The starting design is an antibody Fv directed at the small subunit of assimilatory nitrite reductase (NAD(P)H) from Acidobacteriota. No experiments were done: both the structures and the effects on binding are computed predictions.

Target sequence, possibly a single domain of the protein: MSWIRITNAADFPLREGRAVTLGGEEIAIFNLGERFLAVSNRCPHRGGPLADGILSGDSVVCPLHAWKVCLTSGEVKRPPEQDACARTFPVKVVDGVVHVQWAAVQAEAA

Starting Fv: VH: EVQLVESGGGLVQPGGSLRLSCAASGFTFSTAHIHWVRQAPGKGLEWVAVILTGSGTTAYADSVKGRFTISADTSKNTAYLQMNSLRAEDTAVYYCARPDPSLELALAYWGQGTLVTVSS VL: DIQMTQSPSSLSASVGDRVTITCRASQDIYDVFAWYQQKPGKAPKLLIYSADNLQSGVPSRFSGSGSGTDFTLTISSLQPEDFATYYCQQYYETPYTFGQGTKVEIK

The two are predicted to dock like this:
């Protein structure tokens, strides 16, 4: 697991998301003001682009099918009781630059 | 102040084409959601299409798939609806609309509408 | 596609009356639901979002309730400016769909 340098924090307007691609995986990164949060850009429902979604508290609403995904846990809050979760990624800001902790998902050996 | 102003409506023959514009101001257009909703004379509202201007992702109602294309030009803060193979049932007032980010996806802002008449 | 069925299609009422309009979704849409008001020659106006949240600037005589498949718009004391057509809408999944509308007329 390594910290990947993304871009300046100033490139993320308050309460907006940006999608980045790391190793073929799309990651949605959100500026919530006091912190940044990151989830897979693909909604657990049908892969809707979460970076284009609308923030609701600490959650994002999928722009196509209105699934509500918690940005801290990846839990689907609406509809309730879903087995599927969005993958989350640690984020930090160092010297005004956003970093995401990411590693490629490896196939299980058996 | 959020404003959406539609233009480009008019009279067109069946099978013809028309392009509607939705000029936007008062919000960040480059990461917006712009919807088209239409209303046939004396009838109810029908959602037509959406564009997510940030990614360029689009979605359409089944009634217009393959005939209509929604697009956006962020340098002009304008969304477009290209309407091809027009039919009489496409006759309607066309509204552009957008959600307020604080209200999830409900359509808080609407333009005045532009009338499209498809008749032979 | 999710169908939204409004009832009634029209009603007549007097100023001061309590008015209730219902809307049924063909599947569970939770609270991802809105009400709009439209006057002749004008664009629709958002009244209620997320089933029961009042949009800014909408008078408190309007209220929404329900979740799942059954939703209700209530006007507690009808005013002259409330004579309009009301539409429900689901925005749970594309294609988004509206009900057929309910025309509220003066008695």
């Amino acid at each position: 697991m390594s910290w990947i340098r993304i871009t300046n924090a100033a490139d993320f307007p308050l309460r907006e998301g940006r999608a980045v691609t790391l190793g073929g995986e799309e990651i949605a990164i959100f500026n919530l003001g006091e912190r940044f949060l990151a989830v897979s850009n693909r909604c657990p429902h049908r892969g809707g682009p979460l970076a284009d979604g609308i923030l609701s508290g600490d959650s994002v609403v999928c722009p196509l099918h209105a699934w509500k995904v918690c940005l801290t846990s990846g839990e689907v809050k609406r509809p309730p009781e879903q087995d599927a979760c969005a993958r989350t990624f640690p984020v930090k800001v160092v010297d005004g630059v956003v970093h995401v902790q990411w590693a490629a998902v490896q196939a299980e050996a058996a | 102040e959020v404003q959406l102003v539609e233009s480009g409506g008019g009279l067109v023959q069946p099978g013809g084409s028309l392009r509607l514009s939705c000029a936007a101001s008062g919000f960040t257009f480059s990461t917006a959601h712009i919807h088209w909703v239409r209303q046939a004379p004396g009838k109810g509202l029908e959602w037509v299409a959406v564009i997510l201007t940030g990614s360029g992702t689009t979605a359409y109602a089944d009634s217009v798939k393959g005939r209509f294309t929604i697009s956006a030009d962020t340098s002009k803060n304008t969304a477009y609806l290209q309407m091809n193979s027009l039919r009489a049932e496409d006759t309607a007032v066309y509204y552009c609309a957008r959600p307020d980010p604080s209200l999830e996806l409900a359509l808080a802002y609407w333009g005045q509408g532009t009338l499209v008449t498809v008749s032979s | 596609d999710i169908q939204m069925t409004q009832s009634p299609s029209s009603l007549s009422a007097s100023v001061g009356d309590r008015v209730t309009i219902t809307c049924r979704a063909s599947q569970d849409i939770y609270d991802v639901f809105a009400w709009y008001q439209q006057k002749p020659g004008k664009a629709p106006k958002l009244l209620i979002y997320s089933a029961d949240n009042l949009q800014s600037g909408v008078p408190s005589r309007f209220s929404g309730s329900g979740s799942g498949t059954d939703f209700t718009l209530t006007i507690s004391s009808l005013q002259p400016e409330d004579f309009a057509t009301y539409y429900c809408q689901q925005y749970y999944e594309t294609p988004y769909t509206f009900g057929q509308g309910t025309k509220v007329e003066i008695k």

Numbering is sequential along each chain. Antibody residues are marked HC (heavy chain) or LC (light chain), and unmarked residues belong to the target.

In the starting model, HC H33, HC L52 and HC S55 gather around target D52, with HC T31 on E16 and HC T57 on P49. In CDR-H3, HC P99 rests on I54, HC L105 lies against I54, V61, P63 and A66, and HC E104 forms salt bridges with K68 and R78. CDR-L1 covers R78 to P80, while CDR-L3 hydrogen-bonds along the stretch from P63 to W67. Each step is compared with the template, meaning the best design so far.

## Step 1: HC T57R and LC Y92D

Predicted affinity is lower with HC T57R and LC Y92D, and the template stays. HC R57 lies against P49 as the threonine did. LC D92, however, loses the tyrosine's backbone hydrogen bond with A66, along with its hydrogen bond and packing with W67. The light-chain change is thus the likelier cause, although it is not tested alone.

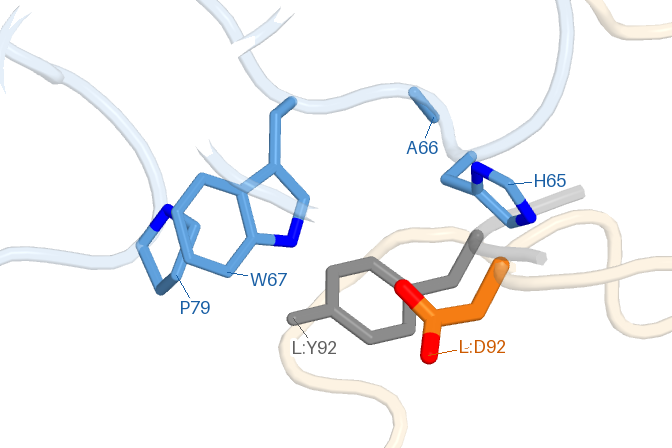
LC Y92D, with the old side chain in gray, the new one in orange and target H65, A66, W67 and P79 in blue. In every panel, a dashed line is a polar contact in that particular model; only those that persist from model to model count as bonds in the text.

## Step 2: HC L52K/T57Y

HC L52K/T57Y is predicted to impair binding severely and is dropped. In the template, HC L52 nestles against D52, P63 and L64, and HC T57 against P49. The variant cannot be placed reliably on the target, so its contacts are unknown. A charged lysine may be a poor match for the nonpolar P63 and L64, but the bulky tyrosine could also contribute.

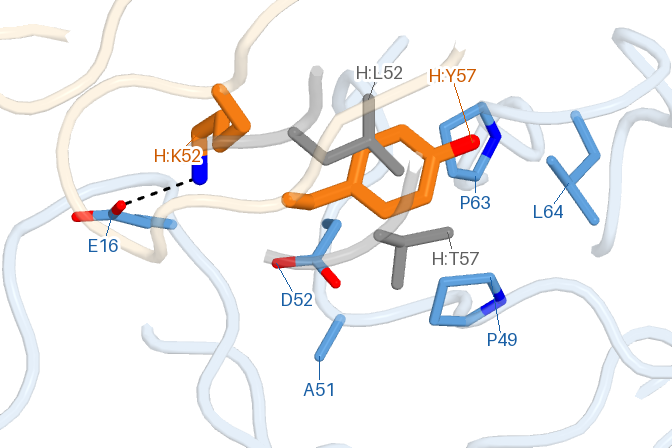
HC L52K/T57Y with target P49, D52, P63 and L64 among the surrounding residues.

## Step 3: HC S55I and LC Y92R

With HC S55I and LC Y92R, computed binding goes down sharply, and neither is kept. HC S55 hydrogen-bonds to D52 through both backbone and side chain, while LC Y92 engages A66 and W67. No dependable model of the new complex emerges. Removing the serine hydroxyl or the tyrosine ring could each be responsible.

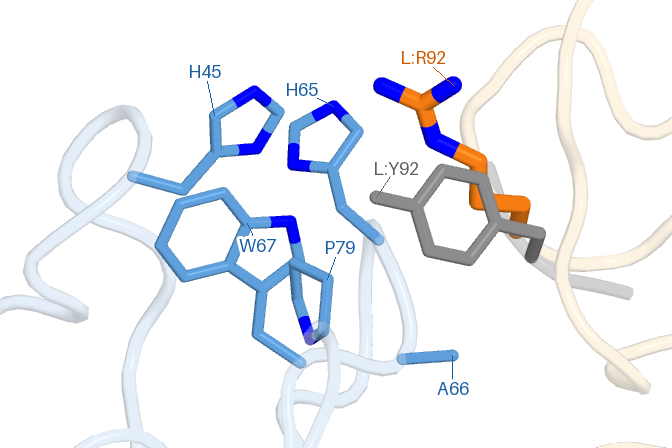
LC Y92R near target H45, H65, A66, W67 and P79.

## Step 4: HC S55M/E104D

The pair HC S55M/E104D is predicted to diminish binding and is set aside. HC M55 keeps the backbone hydrogen bond to D52 and leans on P49 and D52, but the side-chain bond is gone. The shorter HC D104 still pairs with R78, yet no longer reaches K68 or V61. LC T94 also loses its backbone bond with L64. Lost polar contacts plausibly outweigh the new packing, though the cost cannot be assigned to one change.

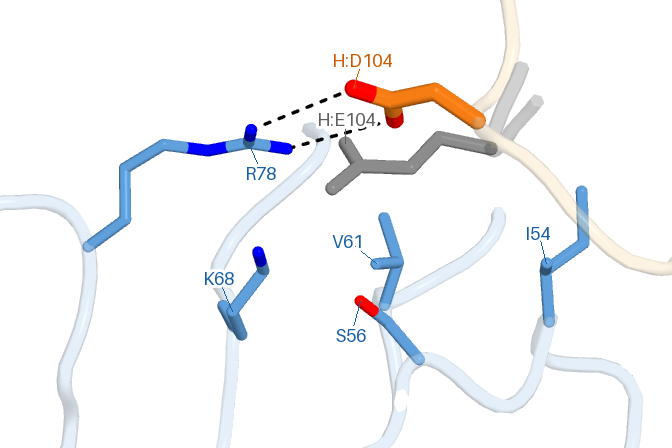
HC E104D beside target I54, S56, V61, K68 and R78.

## Step 5: HC H33Y and LC V32W

Combining HC H33Y with LC V32W makes predicted affinity much lower, so the template is unchanged. HC H33 bonds to the backbone of D52 and fits against I54 and P63, while LC V32 touches R78. Both replacements are larger, and crowding is a reasonable guess, but the variant's position is too uncertain to check it.

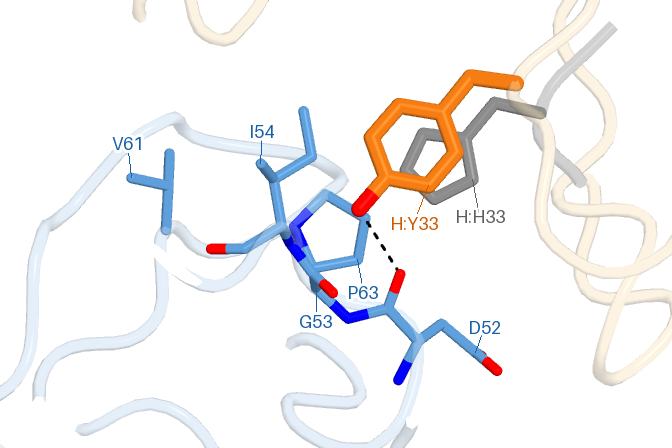
HC H33Y with target D52, G53, I54, V61 and P63.

## Step 6: HC L52D

On its own, HC L52D is predicted to be highly damaging and is discarded. The leucine's packing with D52, P63 and L64 gives way to a complex with no well-defined arrangement. Aspartate would remove nonpolar surface and bring a negative charge close to the target's own D52. Together with step 2, this suggests that the site prefers a hydrophobic side chain to either charge.

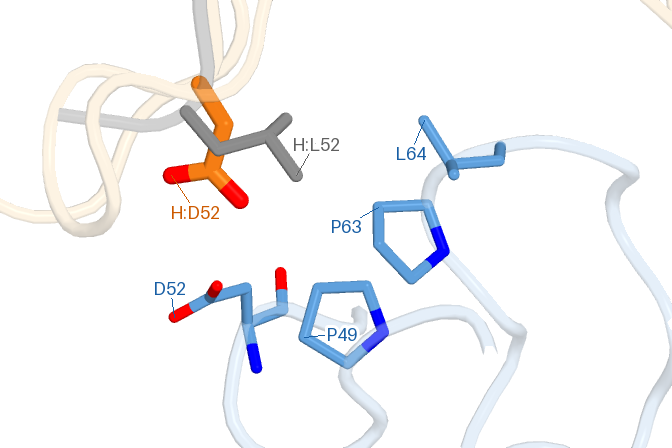
HC L52D facing target P49, D52, P63 and L64.

## Step 7: HC G54K

Computed binding goes up with HC G54K, which enters the template. The glycine only grazes D52, whereas the lysine lies along it and hydrogen-bonds to the backbones of G17 and A51. A long side chain ending in a hydrogen-bond donor appears to reach target surface that glycine leaves unused.

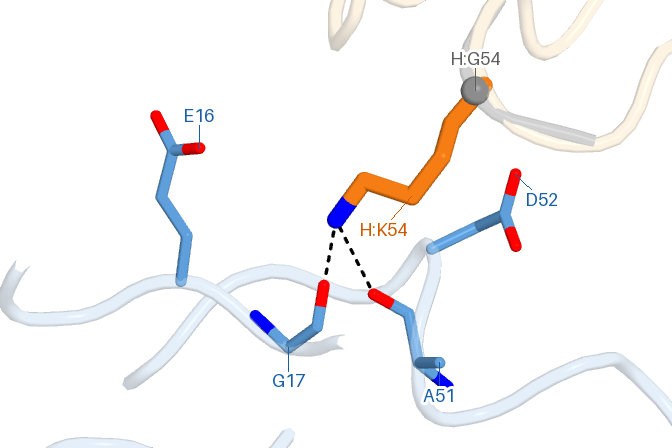
HC G54K among target E16, G17, A51 and D52.

## Step 8: HC P101N

HC P101N is predicted to be tolerated, with no clear gain, and is not carried forward. Proline and asparagine alike make only glancing contact with I54 and L55. HC L105 loses its packing with V61, apparently at little cost. The changed position seems to lie at the margin of the interface.

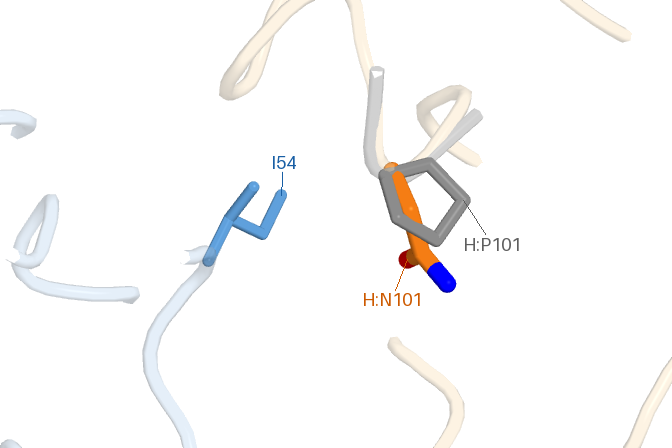
HC P101N next to target I54.

## Step 9: LC Y30V

LC Y30V is predicted to improve binding and is retained. In the current template the tyrosine rests on P79 and P80, while the valine sits against R78 and P79. A compact nonpolar group may fit this target loop more comfortably, but the shift in contacts does not by itself explain the gain.

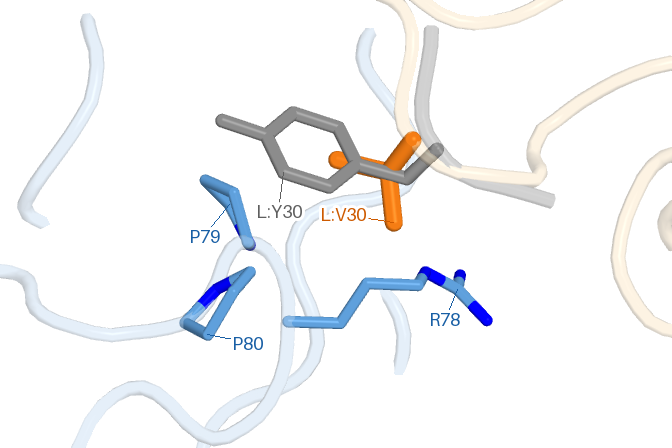
LC Y30V alongside target R78, P79 and P80.

## Step 10: HC S55I

Predicted affinity is far lower with HC S55I alone, so the serine stays. Isoleucine has no hydroxyl to bond with D52, and the variant has no trustworthy placement. This change could account for step 3 by itself. Because flexible methionine still gives a defined complex in step 4, branching close to the backbone may add to the cost of the missing hydroxyl.

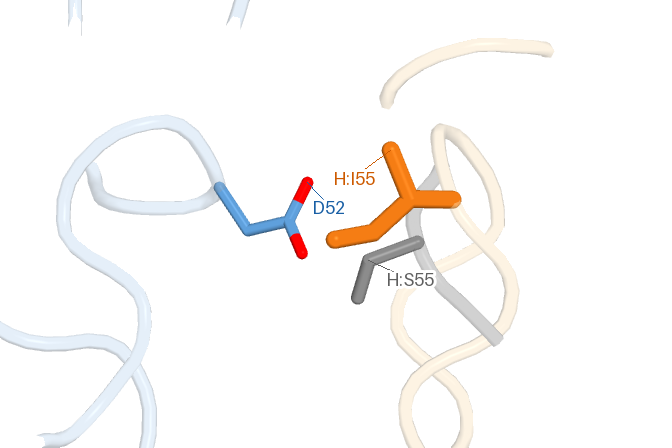
HC S55I beside target D52.

## Step 11: HC T31V/P101I

HC T31V/P101I sends computed binding down and is not adopted. HC V31 and HC I101 settle against E16 and I54, respectively, which their predecessors scarcely reach in this template. Meanwhile, LC Y96 loses its hydrogen bond to the P63 backbone. That loss, or placing nonpolar valine against a charged glutamate, may outweigh the closer packing.

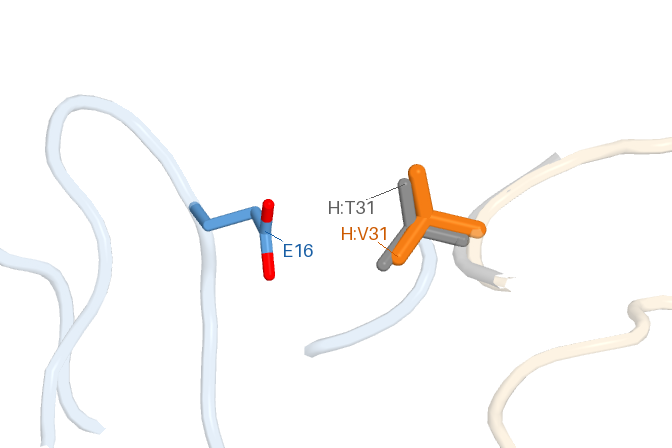
HC T31V next to target E16.

## Step 12: LC D31E/T94V

LC D31E/T94V is predicted to boost binding, and both changes join the template. LC D31 has only slight contact with R78 by this stage, and the longer glutamate restores the salt bridge seen at the start. LC V94 gives up the threonine's hydrogen bond to H65 but packs against L64 and bonds with it backbone to backbone.

Elsewhere, LC Y92 regains its backbone bond with A66, HC L52 loses its packing with L64, and LC Y96 loses its bonds to the P63 and L64 backbones. Better charge pairing and backbone alignment probably outweigh these losses, but neither change can be credited separately.

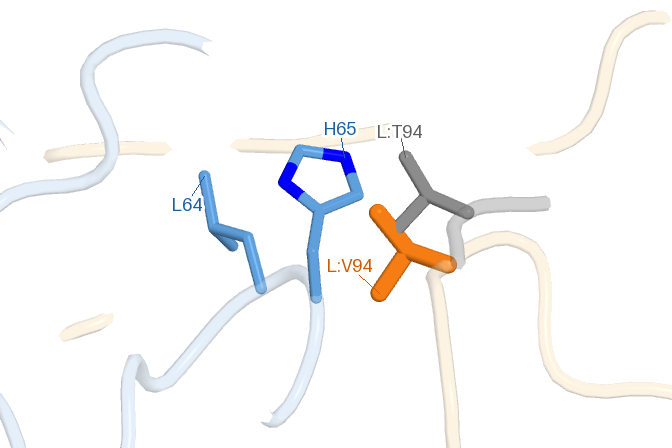
LC T94V with target L64 and H65.

## Step 13: HC K54Y/L105N

Predicted affinity is higher with HC K54Y/L105N, and this variant becomes the template. HC Y54 exchanges the lysine's bonds to G17 and A51 for a hydrogen bond to the A19 backbone, and spreads against R18, A51 and D52. HC N105 trades the leucine's packing with I54, V61, P63 and A66 for a hydrogen bond to the C62 backbone. HC L52 also gains contact with P49 and L64. The broad aromatic surface, the well-placed amide or both may underlie the gain.

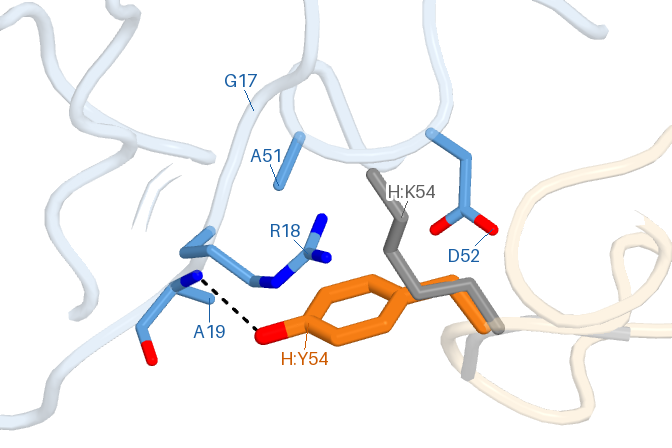
HC K54Y among target G17, R18, A19, A51 and D52.

## Step 14: HC P101W

Computed binding is essentially unchanged by HC P101W, and the proline remains. Despite its size, tryptophan merely brushes I54 and L55, as proline does. As in step 8, the side chain here seems to contribute little.

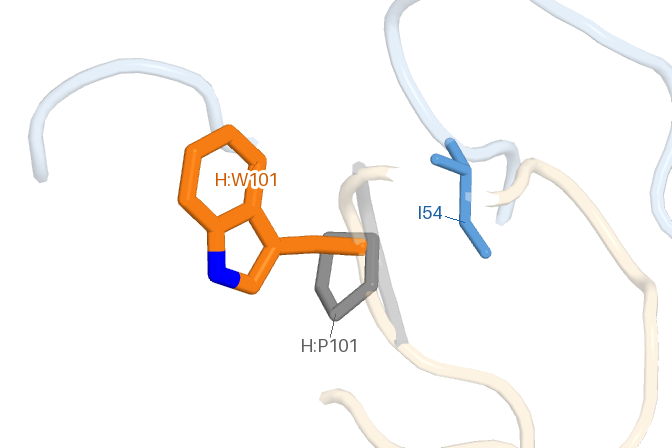
HC P101W near target I54.

## Step 15: HC N105A and LC Y92F

Together, HC N105A and LC Y92F are predicted to impair binding, and neither is kept. HC A105 loses the bond to C62 and hardly reaches I54. LC F92 keeps the backbone bond with A66 but, lacking a hydroxyl, loses the bond to W67. Contacts also disappear between HC L52 and P49, HC P99 and I54, and HC E104 and S56. Either missing polar group could matter.

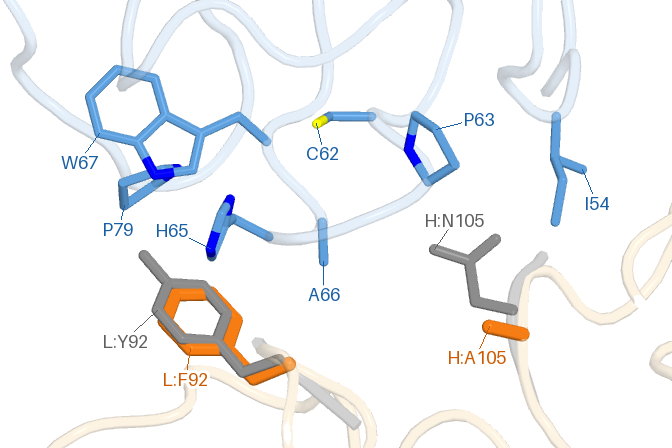
HC N105A and LC Y92F with target residues including I54, C62, A66 and W67.

## Step 16: HC H33K/P99A

A steep drop in computed binding follows HC H33K/P99A, leaving the template as it is. The changes remove the histidine that bonds to the D52 backbone and packs with I54 and P63, as well as the proline resting on I54. The new complex is too uncertain to interpret. Steps 5 and 16 both suggest that HC H33 is hard to replace, although each includes another change.

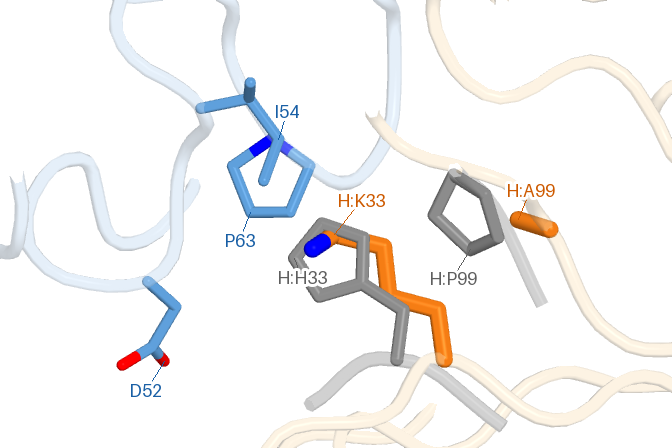
HC H33K/P99A beside target D52, I54 and P63.

## Step 17: HC N105A

HC N105A alone is predicted to be damaging, so the asparagine stays. The hydrogen bond to C62 gives way to faint contact with I54, and the neighbouring contacts with P49, I54 and S56 are lost as in step 15. That earlier decline therefore need not involve LC Y92F. The amide probably helps seat CDR-H3, although this comparison does not show whether it outperforms the original leucine.

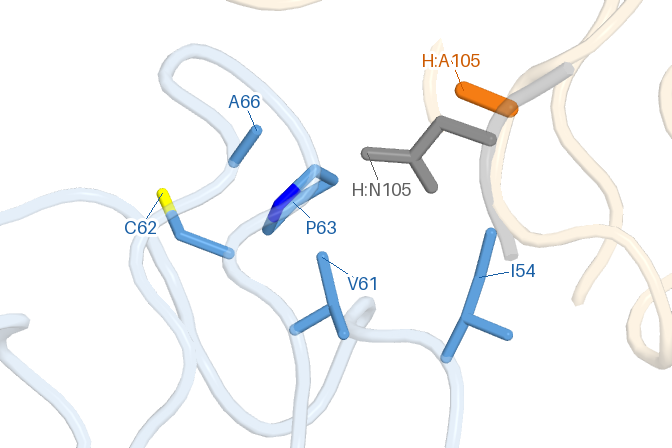
HC N105A with target I54, V61, C62, P63 and A66.

## The resulting design

The best design is the template from step 13. It carries HC G54Y/L105N and LC Y30V/D31E/T94V relative to the start, its predicted affinity is much higher, and its interface is modelled with confidence.

Final Fv: VH: EVQLVESGGGLVQPGGSLRLSCAASGFTFSTAHIHWVRQAPGKGLEWVAVILTYSGTTAYADSVKGRFTISADTSKNTAYLQMNSLRAEDTAVYYCARPDPSLENALAYWGQGTLVTVSS VL: DIQMTQSPSSLSASVGDRVTITCRASQDIVEVFAWYQQKPGKAPKLLIYSADNLQSGVPSRFSGSGSGTDFTLTISSLQPEDFATYYCQQYYEVPYTFGQGTKVEIK

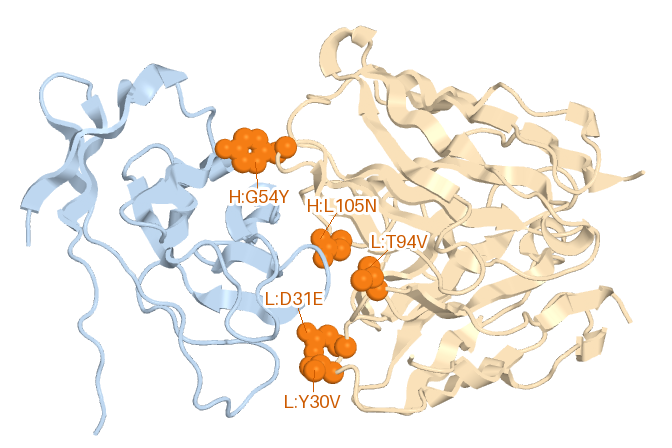
The whole final complex, with the target in pale blue, the binder in pale orange and the side chains that differ from the start as orange spheres.

Around target D52, the predictions favor a hydrophobic leucine at HC 52, a small hydroxyl-bearing serine at HC 55, and a side chain at HC 54 long enough to pack and to bond with the target backbone, such as lysine or tyrosine. They also favor asparagine over alanine at HC 105, facing the C62 backbone, and compact valine over tyrosine at LC 30.

Support for the other positions comes only from paired changes. These favor histidine at HC 33 and proline at HC 99 against I54, and glutamates at HC 104 and LC 31 long enough to reach the basic patch of K68 and R78. Along the backbone from L64 to A66, they favor tyrosine at LC 92 and valine at LC 94.

The clearest changes to avoid, by these predictions, are a charge at HC 52, especially aspartate, and branched isoleucine at HC 55. Replacing HC H33 or putting a charge at LC 92 also looks risky, while varying HC 101 offers no predicted gain.